The target is a restriction endonuclease type IV Mrr domain-containing protein from Pseudomonadota.

Target sequence: MKIEDLNYNAFSERELKPYSKRAPDFSGRFIRWFLENIYRLEEIDADDACVDAKHDKGVDAIYVDDVAETVYIIQAKTKIKDSAEFGDTEIKEFFGTLQQFDSKNKIDEVYSETKNDKLKQTIARTGLASKVDSGYDVLGIFISNARANDDAKAILAKLPKIKHL

Starting minibinder: MYLDLVAVFVTPDDDDEVRVSVSLDPRGDKIKASIYIYDKDDGTWRTFYSYGDDDEDFEIIFFILIQIAIAFKRRRRRRRR

Predicted structure:
């Protein structure tokens, strides 16, 4: 990707174009792009990781790396503006989402309560609850095409540890 | 448009947590990559900068910066053992 493509329209039309048949919107294409180009996942693994839930606080992708013994909980927030920011509200929501996956009991609650079939299937397929219970690390990732402002950086330092929320 | 990431590395059995912010910032015909690492245990920020060309290098830099943050967390845990 070239610097001239670091704008919403060019990124959407050029970088995300190959993903247009795999996801209907910018957000679903952006997450697949991230998984394939940054995390170097194969197409099948990237598609399997994506949760097709509409979210107002939700998880966008889940990936389990058994070699690293790490669970990835991925949330994306996308904006249609080139100069958009995200702040402390987005960080607090992200921490709240991540907190729901920090133990077997909490993951089991998500499994039982969710009405999203893909999320339910993904939790079961990956063995997420048992793997976290066995000691896998949890790596929460928030990715955005917006910039963290000073409030986001400040709250990132101030929030209690996930276990203490 | 930007490309920003926040990562939180949590070990559920330990009271350890590392938080990372990675930003890609267009600077003329180059991209500046910035890493901010917050060690929640000692309450300090560490900052690293990298300066890349406008080709595919920034995607590789972004991935490497995430891996460095993960390795930093694991190195600290081993010192405690």
């Amino acid at each position: 990707m070239k610097i001239e493509d670091l704008n919403y329209n060019a990124f959407s039309e050029r970088e995300l174009k190959p993903y247009s048949k795999r996801a209907p919107d910018f957000s679903g294409r952006f997450i697949r792009w991230f998984l394939e180009n940054i995390y170097r996942l194969e197409e099948i693994d990237a598609d399997d990781a994506c949760v097709d839930a509409k979210h107002d606080k939700g998880v966008d992708a889940i990936y389990v790396d058994d070699v690293a013994e790490t669970v990835y909980i991925i949330q994306a927030k996308t904006k249609i503006k080139d100069s958009a920011e995200f702040g402390d509200t987005e960080i607090k929501e992200f921490f709240g989402t991540l907190q729901q996956f920090d133990s077997k009991n909490k993951i089991d609650e998500v499994y039982s309560e969710t009405k999203n079939d893909k999320l339910k299937q993904t939790i079961a397929r990956t063995g997420l609850a048992s793997k976290v219970d066995s000691g896998y690390d949890v790596l929460g990732i928030f990715i955005s095409n917006a910039r963290a402002n000073d409030d986001a950086k400040a709250i990132l330092a101030k929030l209690p540890k996930i276990k203490h929320l | 448009m930007y490309l920003d990431l926040v990562a939180v590395f949590v070990t559920p059995d330990d009271d350890d947590e590392v938080r990372v912010s990675v930003s890609l910032d267009p600077r003329g015909d180059k991209i500046k990559a910035s890493i901010y690492i917050y060690d929640k245990d000692d309450g300090t920020w560490r900052t690293f900068y990298s300066y890349g060309d406008d080709d595919e290098d920034f995607e590789i830099i972004f991935f490497i910066l995430i891996q460095i943050a993960i390795a930093f967390k694991r190195r600290r845990r081993r010192r405690r053992r």

Nothing here is measured in the lab: all structures and binding effects are computational predictions.

Q: What does D4H+Y38I+F63A+I70N do to the starting binder?

A: It brings a large predicted loss, so the start remains the working design. Originally, binder D4 lies against target F86 and R147, while Y38, F63 and I70 touch target A157, I38 and L139, respectively. The variant cannot be placed reliably on the target, and no single mutation can be blamed.

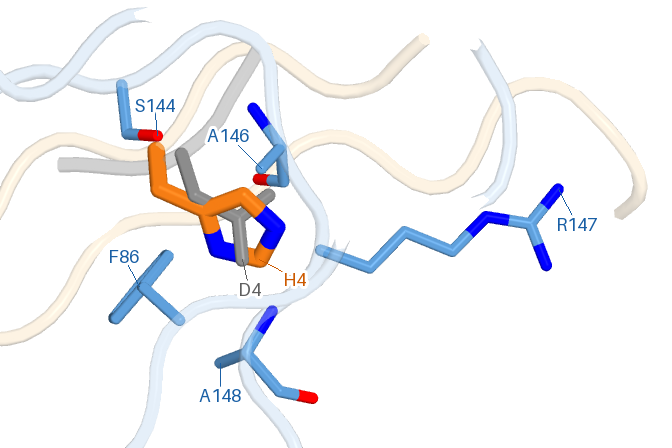
D4H, with the old side chain in gray, the new one in orange, and target residues including F86, S144 and R147 in blue. Throughout, dashed lines are the polar contacts of just the one model drawn; the discussion ignores those that don't recur across predictions.

Q: How does the loop mutation D15W fare?

A: The calculation strongly disfavors it. Binder D15 hydrogen-bonds to target H164 and, through its backbone, to target K161. With tryptophan, no convincing complex emerges, perhaps because a bulky ring cannot stand in for a small polar group in this loop.

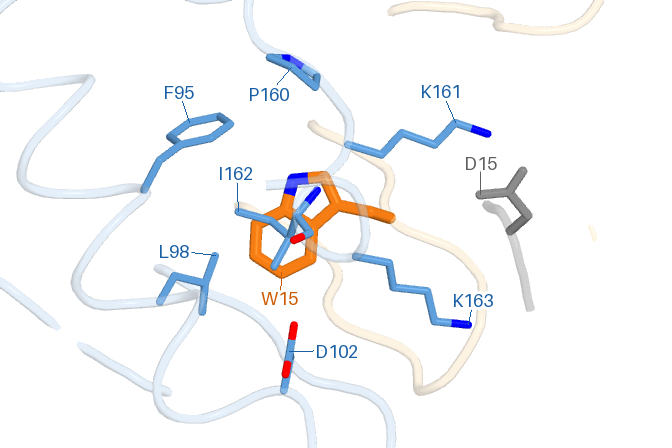
D15W overlaid on the earlier pose, near target K161, I162 and K163.

Q: What about changing the binder's charges with D29E+K40Q+R74Q+R77E?

A: Predicted binding is about the same, and the variant is not kept. Binder K40's hydrogen bonds to the backbone of target A157 and L159 disappear, as does R74's to target A68. Binder positions 29 and 77 have little or no contact either way. The lost bonds appear dispensable.

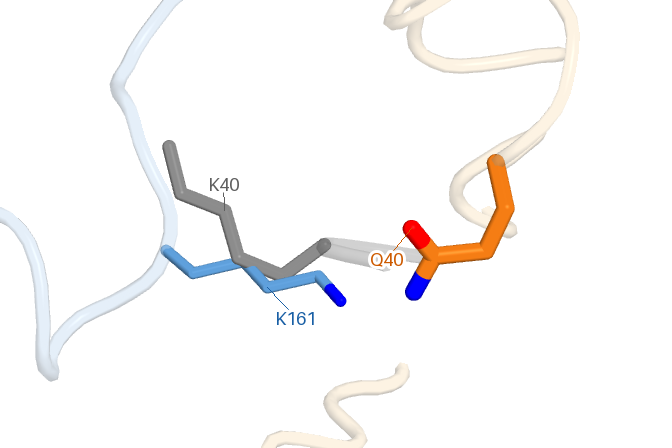
K40Q beside target K161, with the old binder overlaid on the new pose.

Q: What happens with D4T, in the binder's first strand?

A: The calculation is essentially indifferent, so the working design stays. Like aspartate, threonine touches target F86 and pairs with the backbone of target S144. Its other hydrogen bond moves from the backbone of target A148 to A146, apparently an even trade.

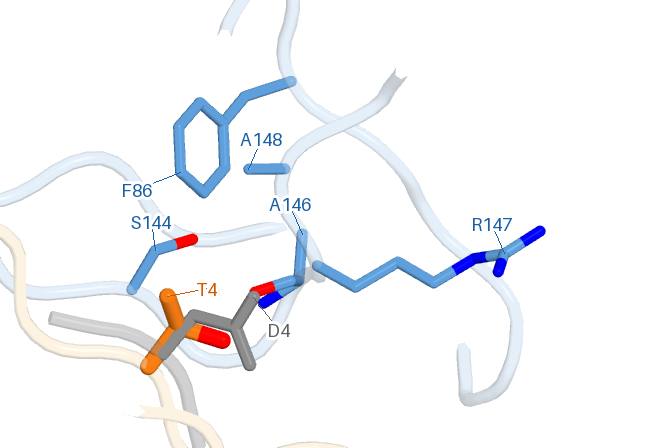
D4T among target F86, S144, A146 and A148.

Q: How does Y2I+E17V+Y38F+R74F compare?

A: It underperforms badly in silico, with no dependable bound arrangement. In the working design, binder Y2 rests on target S83, A146 and R147, Y38 meets target A157, and E17 and R74 hydrogen-bond to the target backbone. Each mutation removes a polar group, but their effects cannot be separated.

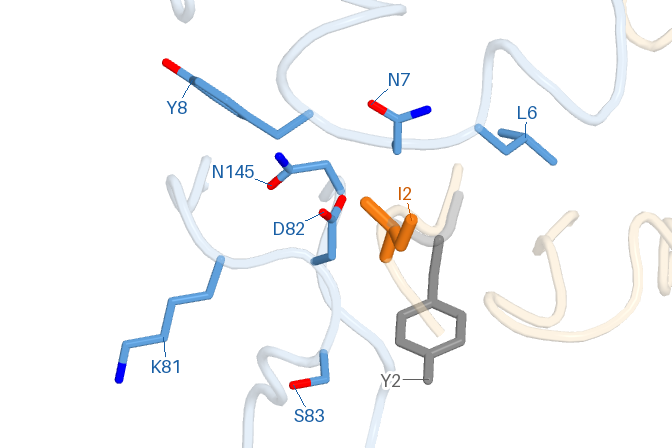
Y2I superimposed on the earlier pose, near target D82, S83 and N145.

Q: What comes of V8M+D41Q+W45Y+I60W?

A: The modelled interaction gets weaker. In the first strand, binder M8 keeps target F94 and L98 and trades F95 for I91 and L156, while binder W60 leans on target R40. However, binder D41's salt bridge to target K161 vanishes, along with W45's contact with target A157. Those losses may outweigh the added packing.

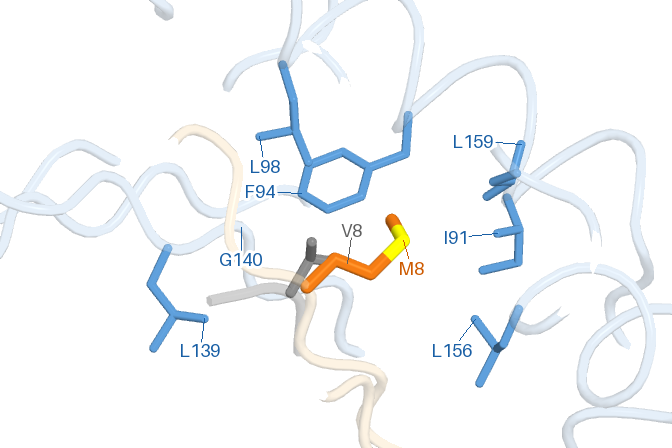
V8M surrounded by target I91, F94, L98 and L156.

Q: And D4T+F63R, pairing a strand mutation with one in the helix?

A: This is a predicted gain, and it becomes the working design. Binder T4 again bonds to the backbone of target A146. R63 retains the phenylalanine's contact with target I38 and also reaches target R40, despite their shared positive charge. Since D4T alone is neutral, the benefit likely comes from R63 or the combination, though the contacts offer no clear reason.

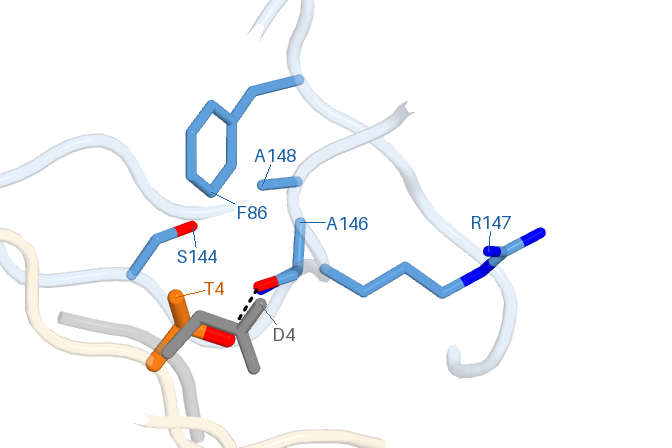
D4T with target F86, S144, A146 and R147.

Q: What is the effect of F58V, early in the binder's helix?

A: It is predicted to boost binding and is carried forward. Phenylalanine touches target M1, K2 and L6. Valine nestles against target M1, I3 and L6 and adds a backbone hydrogen bond with that methionine, which neighboring binder D57 now bonds to as well. The smaller side chain plausibly lets the target's N-terminus settle closer.

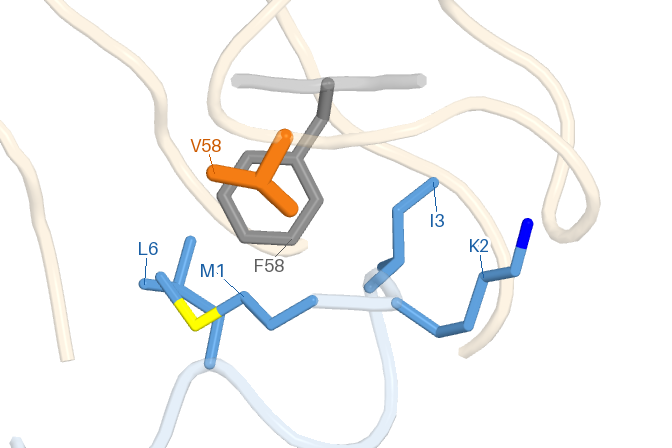
F58V next to target M1, K2, I3 and L6.

Q: Where does D16E+I70E land?

A: About level in silico, so it is set aside. Binder position 16 makes no lasting contact with either side chain. In the helix, I70 has no stable partner in the working design, whereas E70 hydrogen-bonds to target Y39, with no evident net benefit.

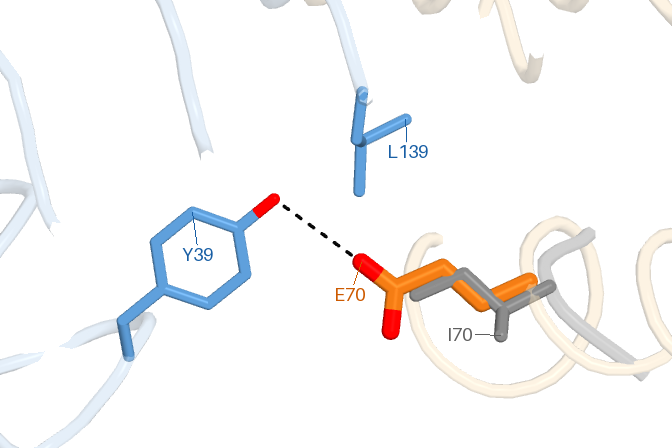
I70E near target Y39 and L139.

Q: What does the calculation make of Y2E+V8M+I31L+K40M?

A: It favors the variant, which becomes the working design. Binder E2 shifts its backbone pairing from target N145 to A146 and stays beside target R147, where a negative charge may be welcome. M8 keeps target F94 and F95 and swaps L98 for L156, a hydrophobic setting suited to flexible methionine. L31 still touches target I3, and M40 gives up a hydrogen bond to target A157 while resting on K161. V8M also appears in an earlier predicted loss, so credit belongs to the set.

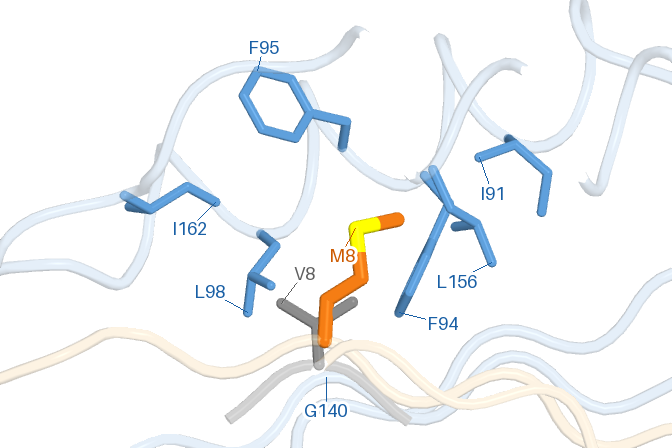
V8M among target F94, F95, L98 and L156.

Q: How about Y38E, in the binder's third strand?

A: It is predicted to diminish binding. Glutamate still touches target A157, but binder Y36 and W45 both lose hold of target K153. The tyrosine ring may help position these aromatic neighbors against the target helix.

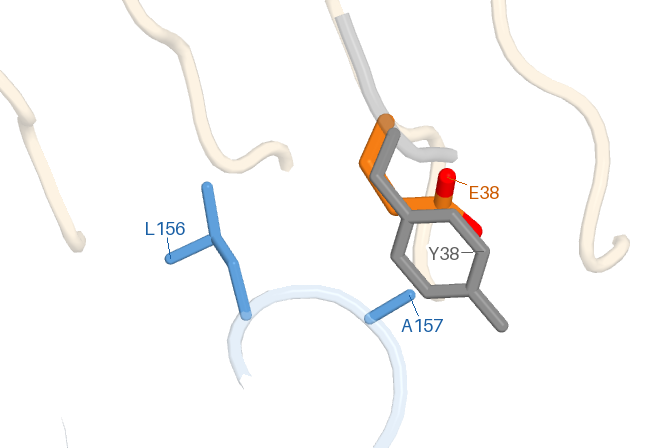
Y38E beside target L156 and A157.

Q: What follows from T11I+R63Y?

A: The modelled interaction gets much weaker. Binder T11 pairs its backbone with target I162 and H164, and isoleucine loses that pairing. R63, which by now bonds to the backbone of target N37 and lies against R40, gives way to a tyrosine that only grazes target I38. Either loss could be responsible.

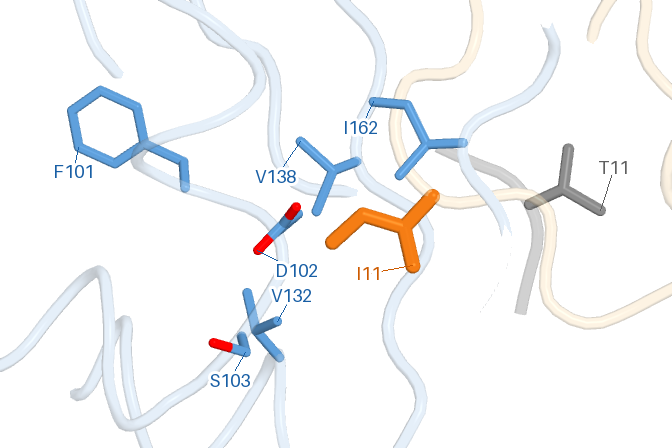
T11I with target D102, V138 and I162.

Q: What does R19V do in the binder's second strand?

A: The result is a large predicted loss. Arginine hydrogen-bonds to the backbone of target L156, L159 and P160, where a helix runs into a loop. Valine touches the same residues, but its side chain cannot donate hydrogen bonds, suggesting that packing alone is not enough here.

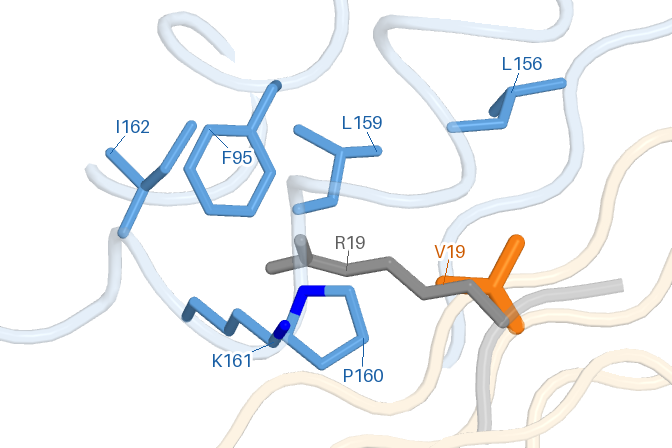
R19V facing target L156, L159 and P160.

Q: How does the binder respond to L5G, in its first strand?

A: It underperforms severely in silico, and no trustworthy pose is found. Leucine sits against the hydrophobic target residues F34, I141 and I143. Glycine removes that side chain and probably also loosens the strand that pairs with the target.

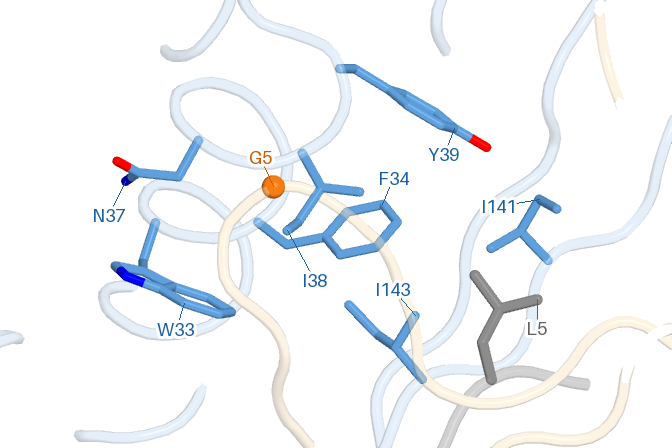
L5G placed on the earlier pose, by target F34, I141 and I143.

Q: What changes with G52V+I70E?

A: Predicted binding hardly moves, and the working design stands. Binder V52 merely brushes target I3, where glycine makes no regular contact. E70 loses isoleucine's faint touch on target L139 and this time forms no lasting bond to Y39. Both positions look peripheral.

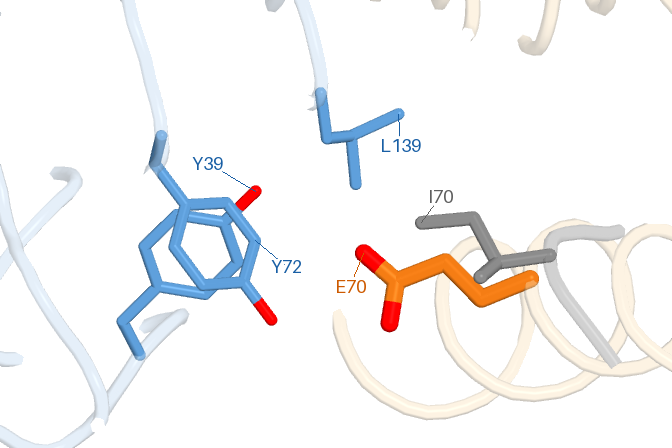
I70E with target Y39, Y72 and L139.

Q: How does P12R+L31Y+V58N+I66R turn out?

A: It is heavily disfavored by the calculation, which finds no well-defined complex. Binder L31 and V58 normally meet target I3, while P12 and I66 only skim the target. A larger ring and a polar amide may suit the target's hydrophobic N-terminal patch poorly, though the new arginines could also be at fault.

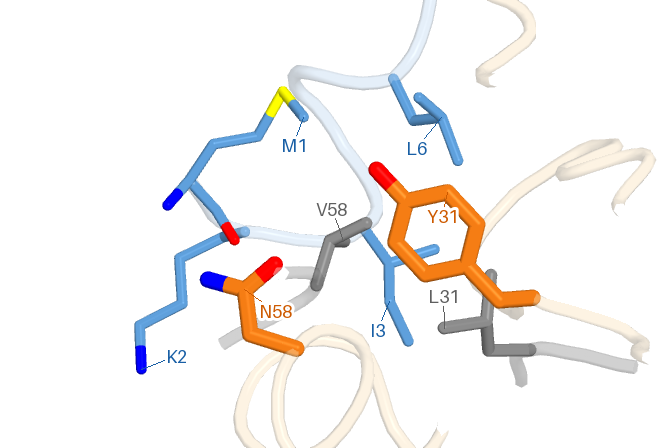
V58N and L31Y overlaid on the earlier pose, beside target M1, K2, I3 and L6.

Q: What is the verdict on E17S+S21L?

A: A predicted loss, so it is not adopted. Binder S17 lightly touches target K161, where glutamate has no persistent contact. In the second strand, S21 only grazes target A148, while leucine reaches target K153 and L156. These added contacts do not explain the decline.

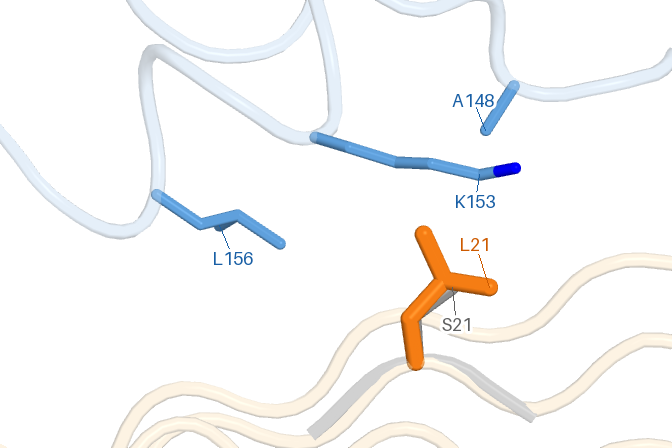
S21L near target A148, K153 and L156.

The best design overall carries Y2E+D4T+V8M+I31L+K40M+F58V+F63R and far outperforms the start in silico: MELTLVAMFVTPDDDDEVRVSVSLDPRGDKLKASIYIYDMDDGTWRTFYSYGDDDEDVEIIFRILIQIAIAFKRRRRRRRR

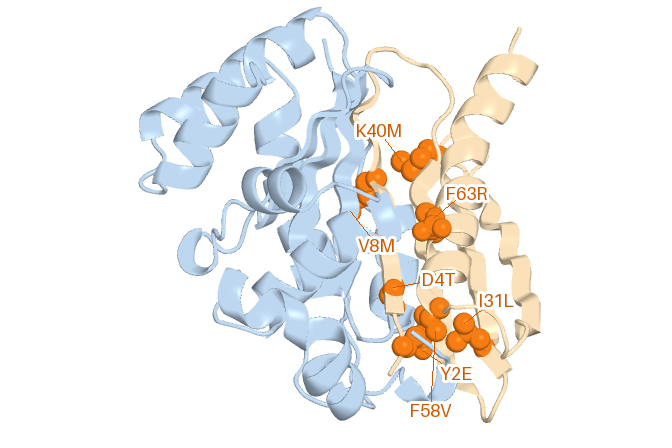
The final complex, with the target in pale blue, the binder in pale orange and side chains that differ from the start as orange spheres.

For this target, the predictions favor a binder strand that pairs with the target's backbone: binder positions 4, 6, 8 and 10 meet target S144, F142, G140 and V138, and binder T11 adds target I162 and H164. Hydrophobic side chains line this strand, with binder L5 against target F34, I141 and I143, and valine or methionine at position 8 against target F94 and F95. Binder position 4 accepts a small polar residue, aspartate or threonine.

Around that strand, the calculations favor arginine at binder position 19 to hydrogen-bond with the target backbone, and aromatic Y36, Y38 and W45 along the target helix bearing K153 and A157. They prefer compact valine to phenylalanine at binder position 58, beside the target's N-terminus, and arginine at 63 in the company of T4.

The single mutations they argue against are removing the side chain at binder position 5, replacing R19 with a small hydrophobe, making position 38 acidic and putting tryptophan at 15. Extra contacts alone, such as those offered by binder L21 or E70, do not guarantee a predicted gain.